# Editing a minibinder against a Chitinophagaceae histidine phosphatase

The target was a histidine phosphatase family protein from a Chitinophagaceae bacterium.

Target sequence: MKYAISFCFCLMLLGVKAQTTTIILLRHAEKDTTQQTAMMKANPPLTAAGELRASKLLTVLKAYRPDIIYSTNFTRTKATVTPLAQKFNKEIQLYDAKDLVKFAAELEAQKGKTMVVAGHSNTTPALVNLLIKQTKYKDLPDSIYNKFWIVTITNGVATEQVVEY

Starting binder: MKITEAELRELLDIMKESPHSDGPDPEGLIRQLYIELKASGPNWRAIAERAAAELQRNPDPAVQRYGDLLQERLDQ

Co-folded model of the target and the binder:
Amino acid sequence: MKYAISFCFCLMLLGVKAQTTTIILLRHAEKDTTQQTAMMKANPPLTAAGELRASKLLTVLKAYRPDIIYSTNFTRTKATVTPLAQKFNKEIQLYDAKDLVKFAAELEAQKGKTMVVAGHSNTTPALVNLLIKQTKYKDLPDSIYNKFWIVTITNGVATEQVVEY
Amino acid sequence: MKITEAELRELLDIMKESPHSDGPDPEGLIRQLYIELKASGPNWRAIAERAAAELQRNPDPAVQRYGDLLQERLDQ
């Protein structure tokens, strides 16, 4: 009993050390705008260039091992992170981009994890702003597919960087 | 080209998710949907009117715009 109490106390102290939550947030890659059906206009696939950009994430993000991969429920966002999901044997988890406040809280609660989040030209920078608690970033121009954010949170303090790829 | 009821349900769900997600030109999307609805069978107008109403009662103004555009074509 005396040694069990000491062991639990040491485990509690180990649990106090700072953990860093890493969130990599990106817009989907290049979408195909040539599609003729209503469904394909509403939910376009990636172009060949977009598929290449999705594969490029494997190289650009080589320093990271995602614990969770999130996407909205669109073909283009899921396709953008499919190479990463396949590499790390992860099922893509869906999130609701209409409730970003709730989703930001979910991400913040994932202490010590590395997460990849595929979104859109408007929702991705909005989600970054929620995580850093600032109104700093505006919607991406429709033509910009080559940027992502890395947000790190340690002890409730968020910092971010923008990476071009 | 025509749209089935299952395809229309899936499309309406996507449209309710999509207006803030860098989706397509709303006017071009609705023009194409109208064409596909008109080809969908003898009840196409009733189906199109229900789709427009569903979109119009969504609290998101961008989704309401899809419904308004569809209703404008129905009113021609």

All structures and binding changes described here were predicted by computation, and none was checked by measurement.

## Step 1: E17D, H20N and L33Q

E17D, H20N and L33Q yielded a binder predicted to grip the target far less firmly than the starting design, the first baseline. There, binder Glu17 rested on target Phe74, His20 grazed target Asn122, and Leu33 covered target Ala38. The variant could not be placed reliably, leaving its contacts unknown. A polar glutamine may have been a poor partner for alanine's methyl group, but no replacement could be blamed individually. None was kept.

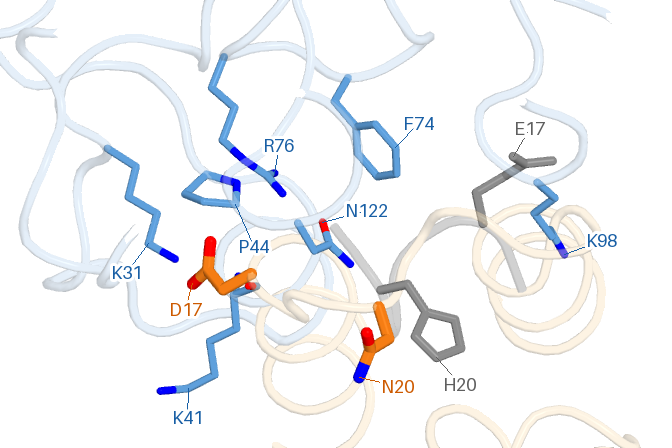
E17D and H20N overlaid on the baseline pose near target Phe74, Lys98 and Asn122, with old side chains gray, new ones orange and target residues blue. Dashes in these pictures mark polar contacts in a single prediction; only those that persist from model to model count as bonds in the text.

## Step 2: E17Q, H20I and L33Y

Computed for E17Q, H20I and L33Y: essentially unaltered binding. Binder Gln17 still lay against target Phe74, without glutamate's negative charge near target Asp96. Ile20 found a nonpolar partner in target Ala97, and binder Asp60 gained a salt bridge to target Lys98. However, Tyr33 only brushed target Ala38, and binder Ile14 lost touch with Phe74. The gains and losses may have cancelled, and the baseline stayed.

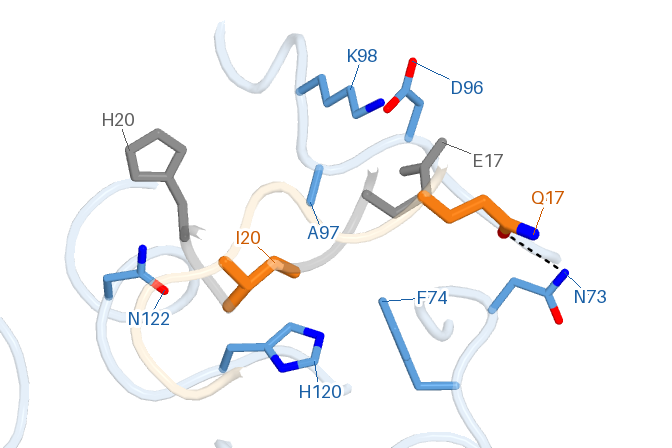
H20I and E17Q beside target Phe74, Asp96, Ala97 and Lys98.

## Step 3: E10R, I14S and Q32Y

The predicted verdict on E10R, I14S and Q32Y was a large loss. Binder Glu10 had leaned on target Met39, while Ile14 nestled among target Met39, Ala42, Asn43 and Phe74. In the binder's second helix, Gln32 had hydrogen-bonded to the backbone of target Gln36. No trustworthy complex emerged, but serine probably left a hydrophobic patch underfilled, and tyrosine may not have reproduced that hydrogen bond. The set was dropped.

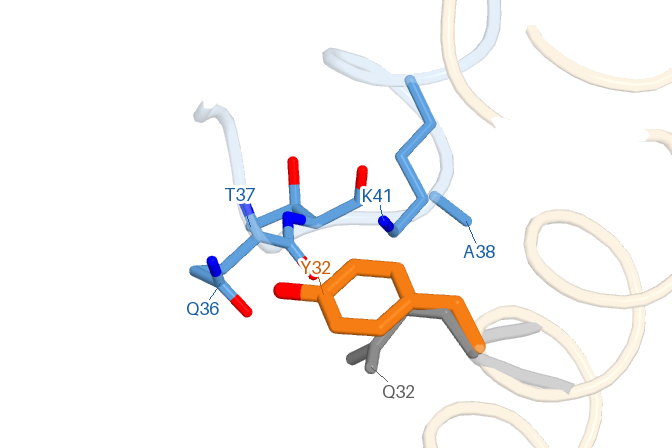
Q32Y superimposed on the baseline pose, with target Gln36, Thr37, Ala38 and Lys41.

## Step 4: K16Y, L29S and Q32W

With K16Y, L29S and Q32W, predicted affinity fell sharply. Binder Lys16 had only skimmed target Lys98, but Leu29 sat against target Ala38 and Ala42. Small alanines leave room for a leucine to lie close to their helix, and serine would cover much less of that surface. Tryptophan also removed the hydrogen-bonding amide of binder Gln32. Without a dependable pose, both explanations remained inferences. The baseline was unchanged.

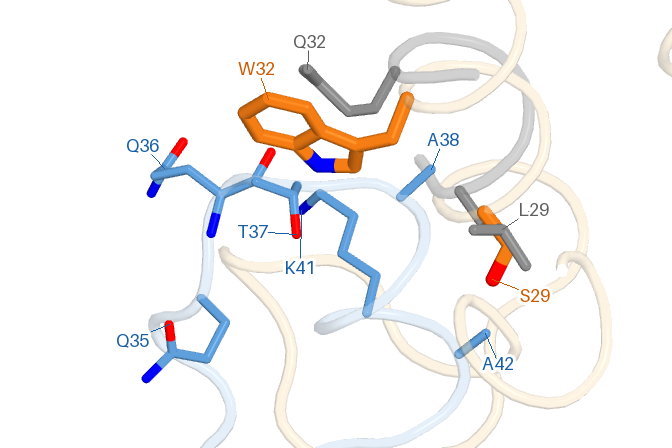
Q32W and L29S laid over the baseline pose near target Gln36, Ala38 and Ala42.

## Step 5: E17D, H20R and E36L

On making E17D, H20R and E36L, modelled binding went down steeply. Binder Asp17 kept its contact with target Phe74 and gained a salt bridge to target Lys98, while Arg20, like histidine, merely grazed target Asn122. Leu36, however, could not replace glutamate's hydrogen bond to the backbone of target Ala38, and binder Gln32 and Leu33 lost packing along that same stretch. A loosened second helix plausibly outweighed the new salt bridge. Nothing was carried forward.

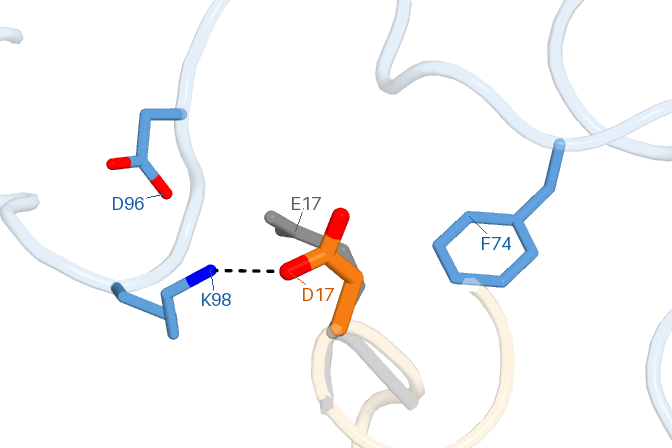
E17D with target Phe74, Asp96 and Lys98.

## Step 6: E7W, P24Q and E36W

E7W, P24Q and E36W produced a binder expected to hold the target much less firmly than the baseline. Binder Glu7 had hardly reached target Met39, whereas Pro24 fitted against target Lys41 and Ala42. Glutamine gave up proline's rigid ring, perhaps slackening the loop, and tryptophan removed the carboxylate that had bonded to the backbone of target Ala38. The new arrangement was too uncertain to read, and the variant was discarded.

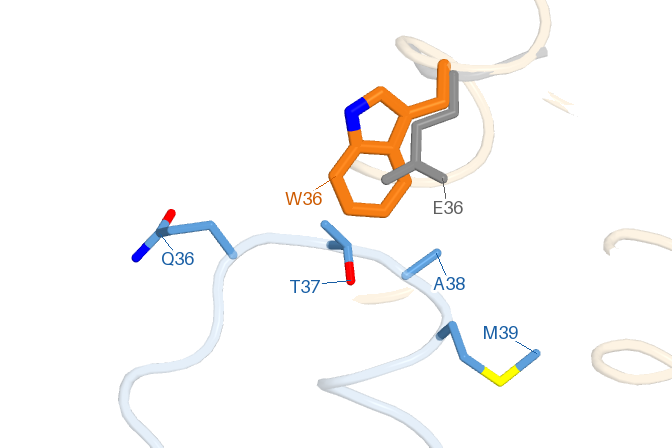
E36W overlaid on the baseline pose beside target Thr37, Ala38 and Met39.

## Step 7: E7L, D22N and L29K

Computed for E7L, D22N and L29K: far weaker binding. Binder Glu7 was peripheral, but Asp22, in the loop, had formed a salt bridge with target Arg27 and hydrogen bonds with target His28 and His120. Such a pocket suits a negative charge, which asparagine lacks despite its similar shape. Lys29 also put a charge where leucine had met two target alanines. Either could explain the result, though no reliable pose was available to check. The baseline stood.

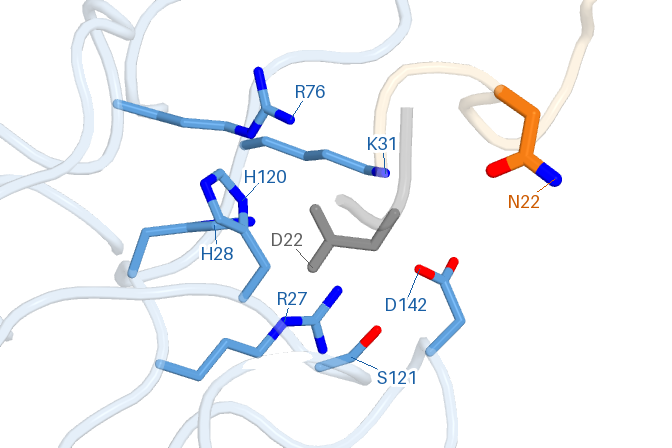
D22N superimposed on the baseline pose among target Arg27, His28, Arg76 and His120.

## Step 8: I14N, H20F and G23D

For I14N, H20F and G23D, the computed verdict was a loss. Binder Asn14 only skimmed the patch around target Met39 and Phe74 that isoleucine had filled. Phe20 and Asp23 lost even their predecessors' light contacts, and binder Pro24 came away from target Lys41 and Ala42. A polar side chain probably suited that patch poorly, and losing the flexible glycine may have reshaped the loop. These replacements were set aside.

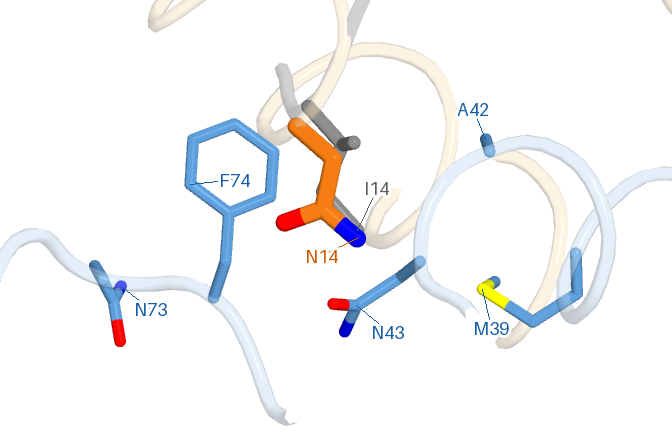
I14N facing target Met39, Ala42, Asn43 and Phe74.

## Step 9: D22R, P24D and E36N

With D22R, P24D and E36N, expected affinity fell a long way. The binder had no convincing placement, but Arg22 would bring a bulky positive group toward target Arg27, formerly the aspartate's partner. The other replacements removed the proline that lay on target Lys41 and Ala42 and shortened the side chain that reached the backbone of target Ala38. All three could have contributed, and none was retained.

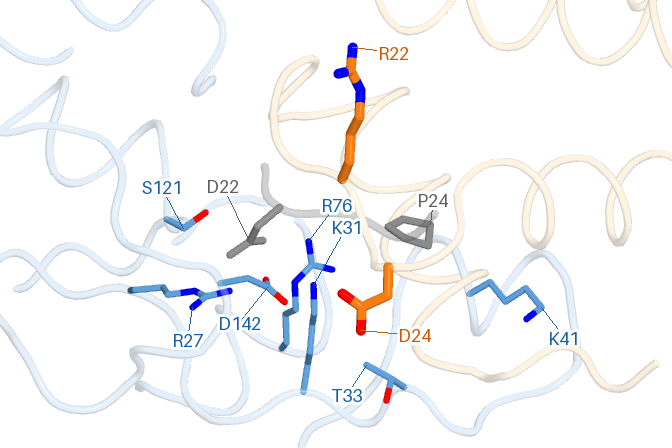
D22R and P24D laid over the baseline pose near target Arg27, Lys41 and Arg76.

## Step 10: E10D, S21L and D22T

After E10D, S21L and D22T, predicted binding went down heavily. Binder Glu10 had touched target Met39, and Ser21 had just brushed target Asn122. Threonine at position 22 could still form hydrogen bonds, but no salt bridge with target Arg27. With no credible complex to inspect, that missing charge was the leading suspect, as it was shared with steps 7 and 9. The starting design remained the baseline.

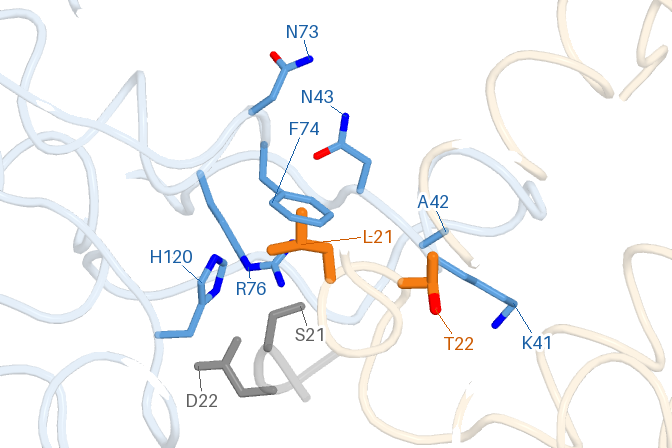
D22T and S21L overlaid on the baseline pose, with target Phe74, Arg76 and His120.

## Step 11: I3M, S21L and N43E

I3M, S21L and N43E yielded a binder predicted to grip the target more firmly. Where serine had offered little, binder Leu21 settled against target Phe74, Ala97 and His120, and its backbone hydrogen-bonded to target Arg76. Two rings and a methyl group make a natural seat for leucine, which this time had binder Asp22 intact beside it.

Binder positions 3 and 43 made no lasting target contact before or after. S21L was therefore the likeliest contributor, though it was never tested alone. All three replacements entered the new baseline.

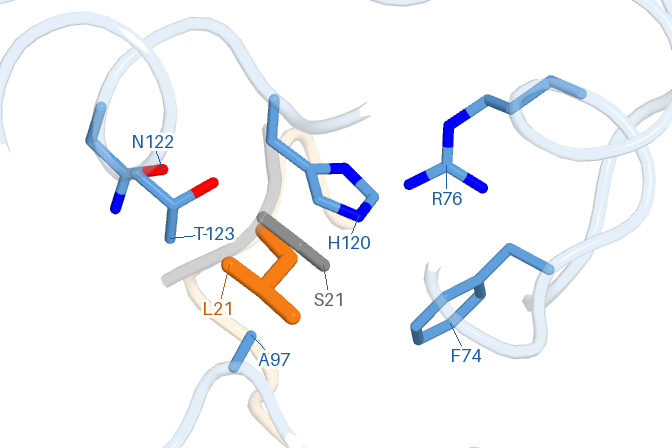
S21L among target Phe74, Arg76, Ala97 and His120.

## Step 12: E7R, G28H and Q32R

Computed for E7R, G28H and Q32R: much weaker binding than the new baseline. Binder Glu7 and Gly28 had lightly touched target Met39 and Lys41, respectively, while Gln32 lay along target Gln36, Thr37, Ala38 and Lys41. Histidine may have crowded that lysine, and Arg32 may have repelled it, but the variant could not be positioned with confidence. It was not adopted.

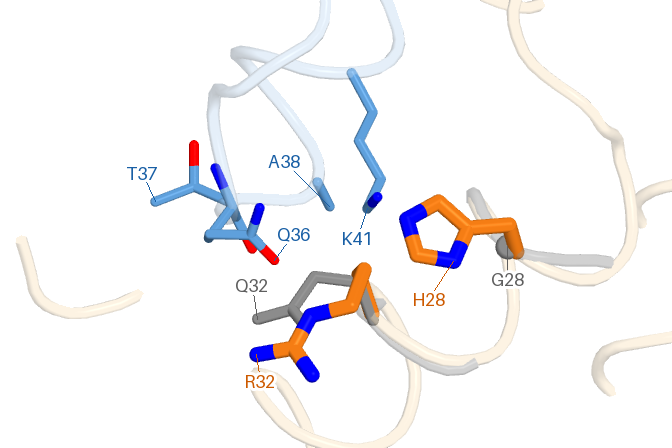
Q32R and G28H superimposed on the baseline pose by target Gln36, Ala38 and Lys41.

## Step 13: P19A, A52I and N58D

The predicted verdict on P19A, A52I and N58D was a gain. None of these binder positions held a steady target contact before or after, so direct interactions did not explain it. Elsewhere, the backbone of binder Lys16 gained a hydrogen bond to target Lys98, and binder His20 came to rest on that lysine. Binder Asp22 packed against target His28 and no longer sat close to the negative target Asp142, although Leu21 lost its backbone bond to target Arg76.

Removing a proline may have let the loop settle differently, but the other replacements could also have mattered. All three joined the baseline.

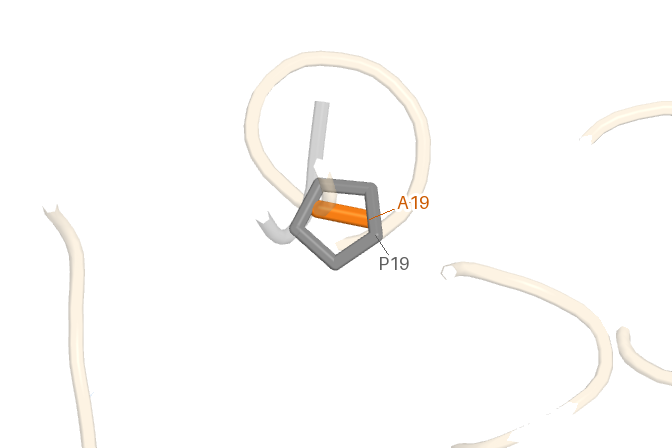
P19A on the binder, with no target residue near enough to be drawn.

## Step 14: E17R, L21Y and L29F

With E17R, L21Y and L29F, modelled affinity fell. Each larger side chain touched more of the target: Arg17 hydrogen-bonded to the backbone of target Asn73, Tyr21 added target Ala97 and Thr123, and Phe29 added target Lys41. Yet binder Asp22 lost its packing against target His28, and Gly23 lost its backbone hydrogen bond to target Lys31. The extra bulk may have unseated the loop, costing more than the added contacts repaid. The baseline held.

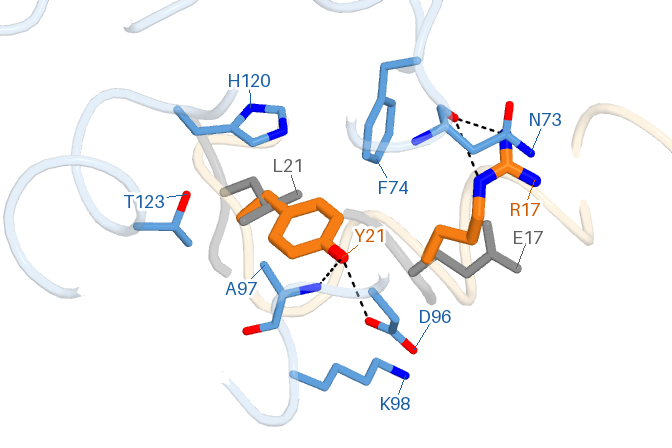
L21Y and E17R near target Asn73, Phe74, Ala97, His120 and Thr123.

## Step 15: L21A, P24H and L29M

Following L21A, P24H and L29M, computed binding went down sharply. Binder Ala21 still touched target Phe74 and His120, but His24 lost proline's hold on target Lys41 and Ala42, and Met29 kept target Ala42 while losing Ala38. The hydrogen bonds from binder Lys16, Gly23 and Gln32 also disappeared, suggesting a disturbance that spread beyond the replaced positions. The variant was dropped.

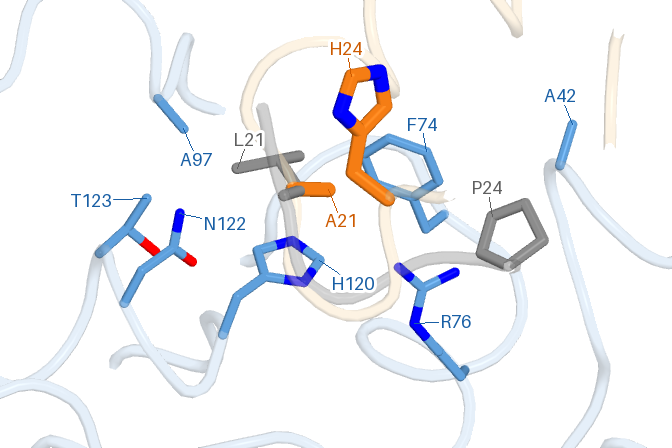
L21A and P24H with target Ala42, Phe74 and His120.

## The final design and what the predictions favored

The best design came from step 13 and carried I3M, P19A, S21L, N43E, A52I and N58D. It was predicted to bind far better than the start, with a confidently modelled interface.

Final sequence: MKMTEAELRELLDIMKESAHLDGPDPEGLIRQLYIELKASGPEWRAIAERAIAELQRDPDPAVQRYGDLLQERLDQ

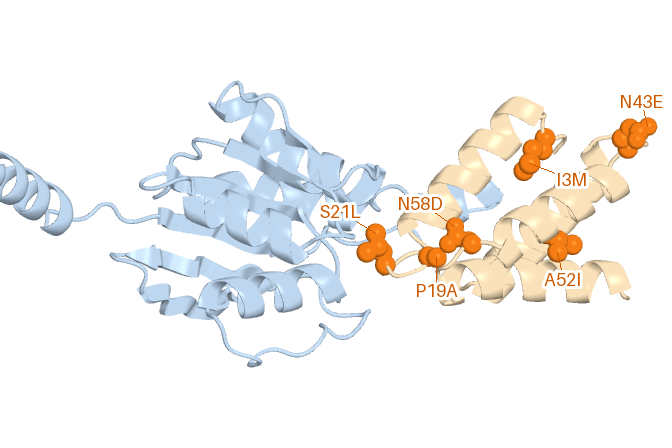
The final complex, with the target pale blue, the binder pale orange and side chains that differ from the start as orange spheres.

The predictions favored a loop that delivered a negative charge to the target's basic pocket. In the final model, binder Asp22 formed salt bridges with target Arg27 and Arg76 and hydrogen bonds with target His28, His120 and Ser121. Around it, the preferred loop had a hydrophobic Leu21 against target Phe74 and His120, a flexible Gly23 bonding to target Lys31, and a compact Pro24 against target Lys41 and Ala42.

On the binder's helices, the models favored aliphatic Leu11, Ile14 and Leu29 over the patch formed by target Ala38, Met39 and Ala42, although Leu11 was never varied. Binder Gln32 and Glu36 supplied polar groups long enough to reach the target's backbone.

The changes to avoid, all judged in combinations, were removing the negative charge at binder position 22, making positions 14 or 29 polar, and replacing Pro24, Gln32 or Glu36. Extra bulk or a peripheral salt bridge did not improve predicted binding when the central contacts slipped.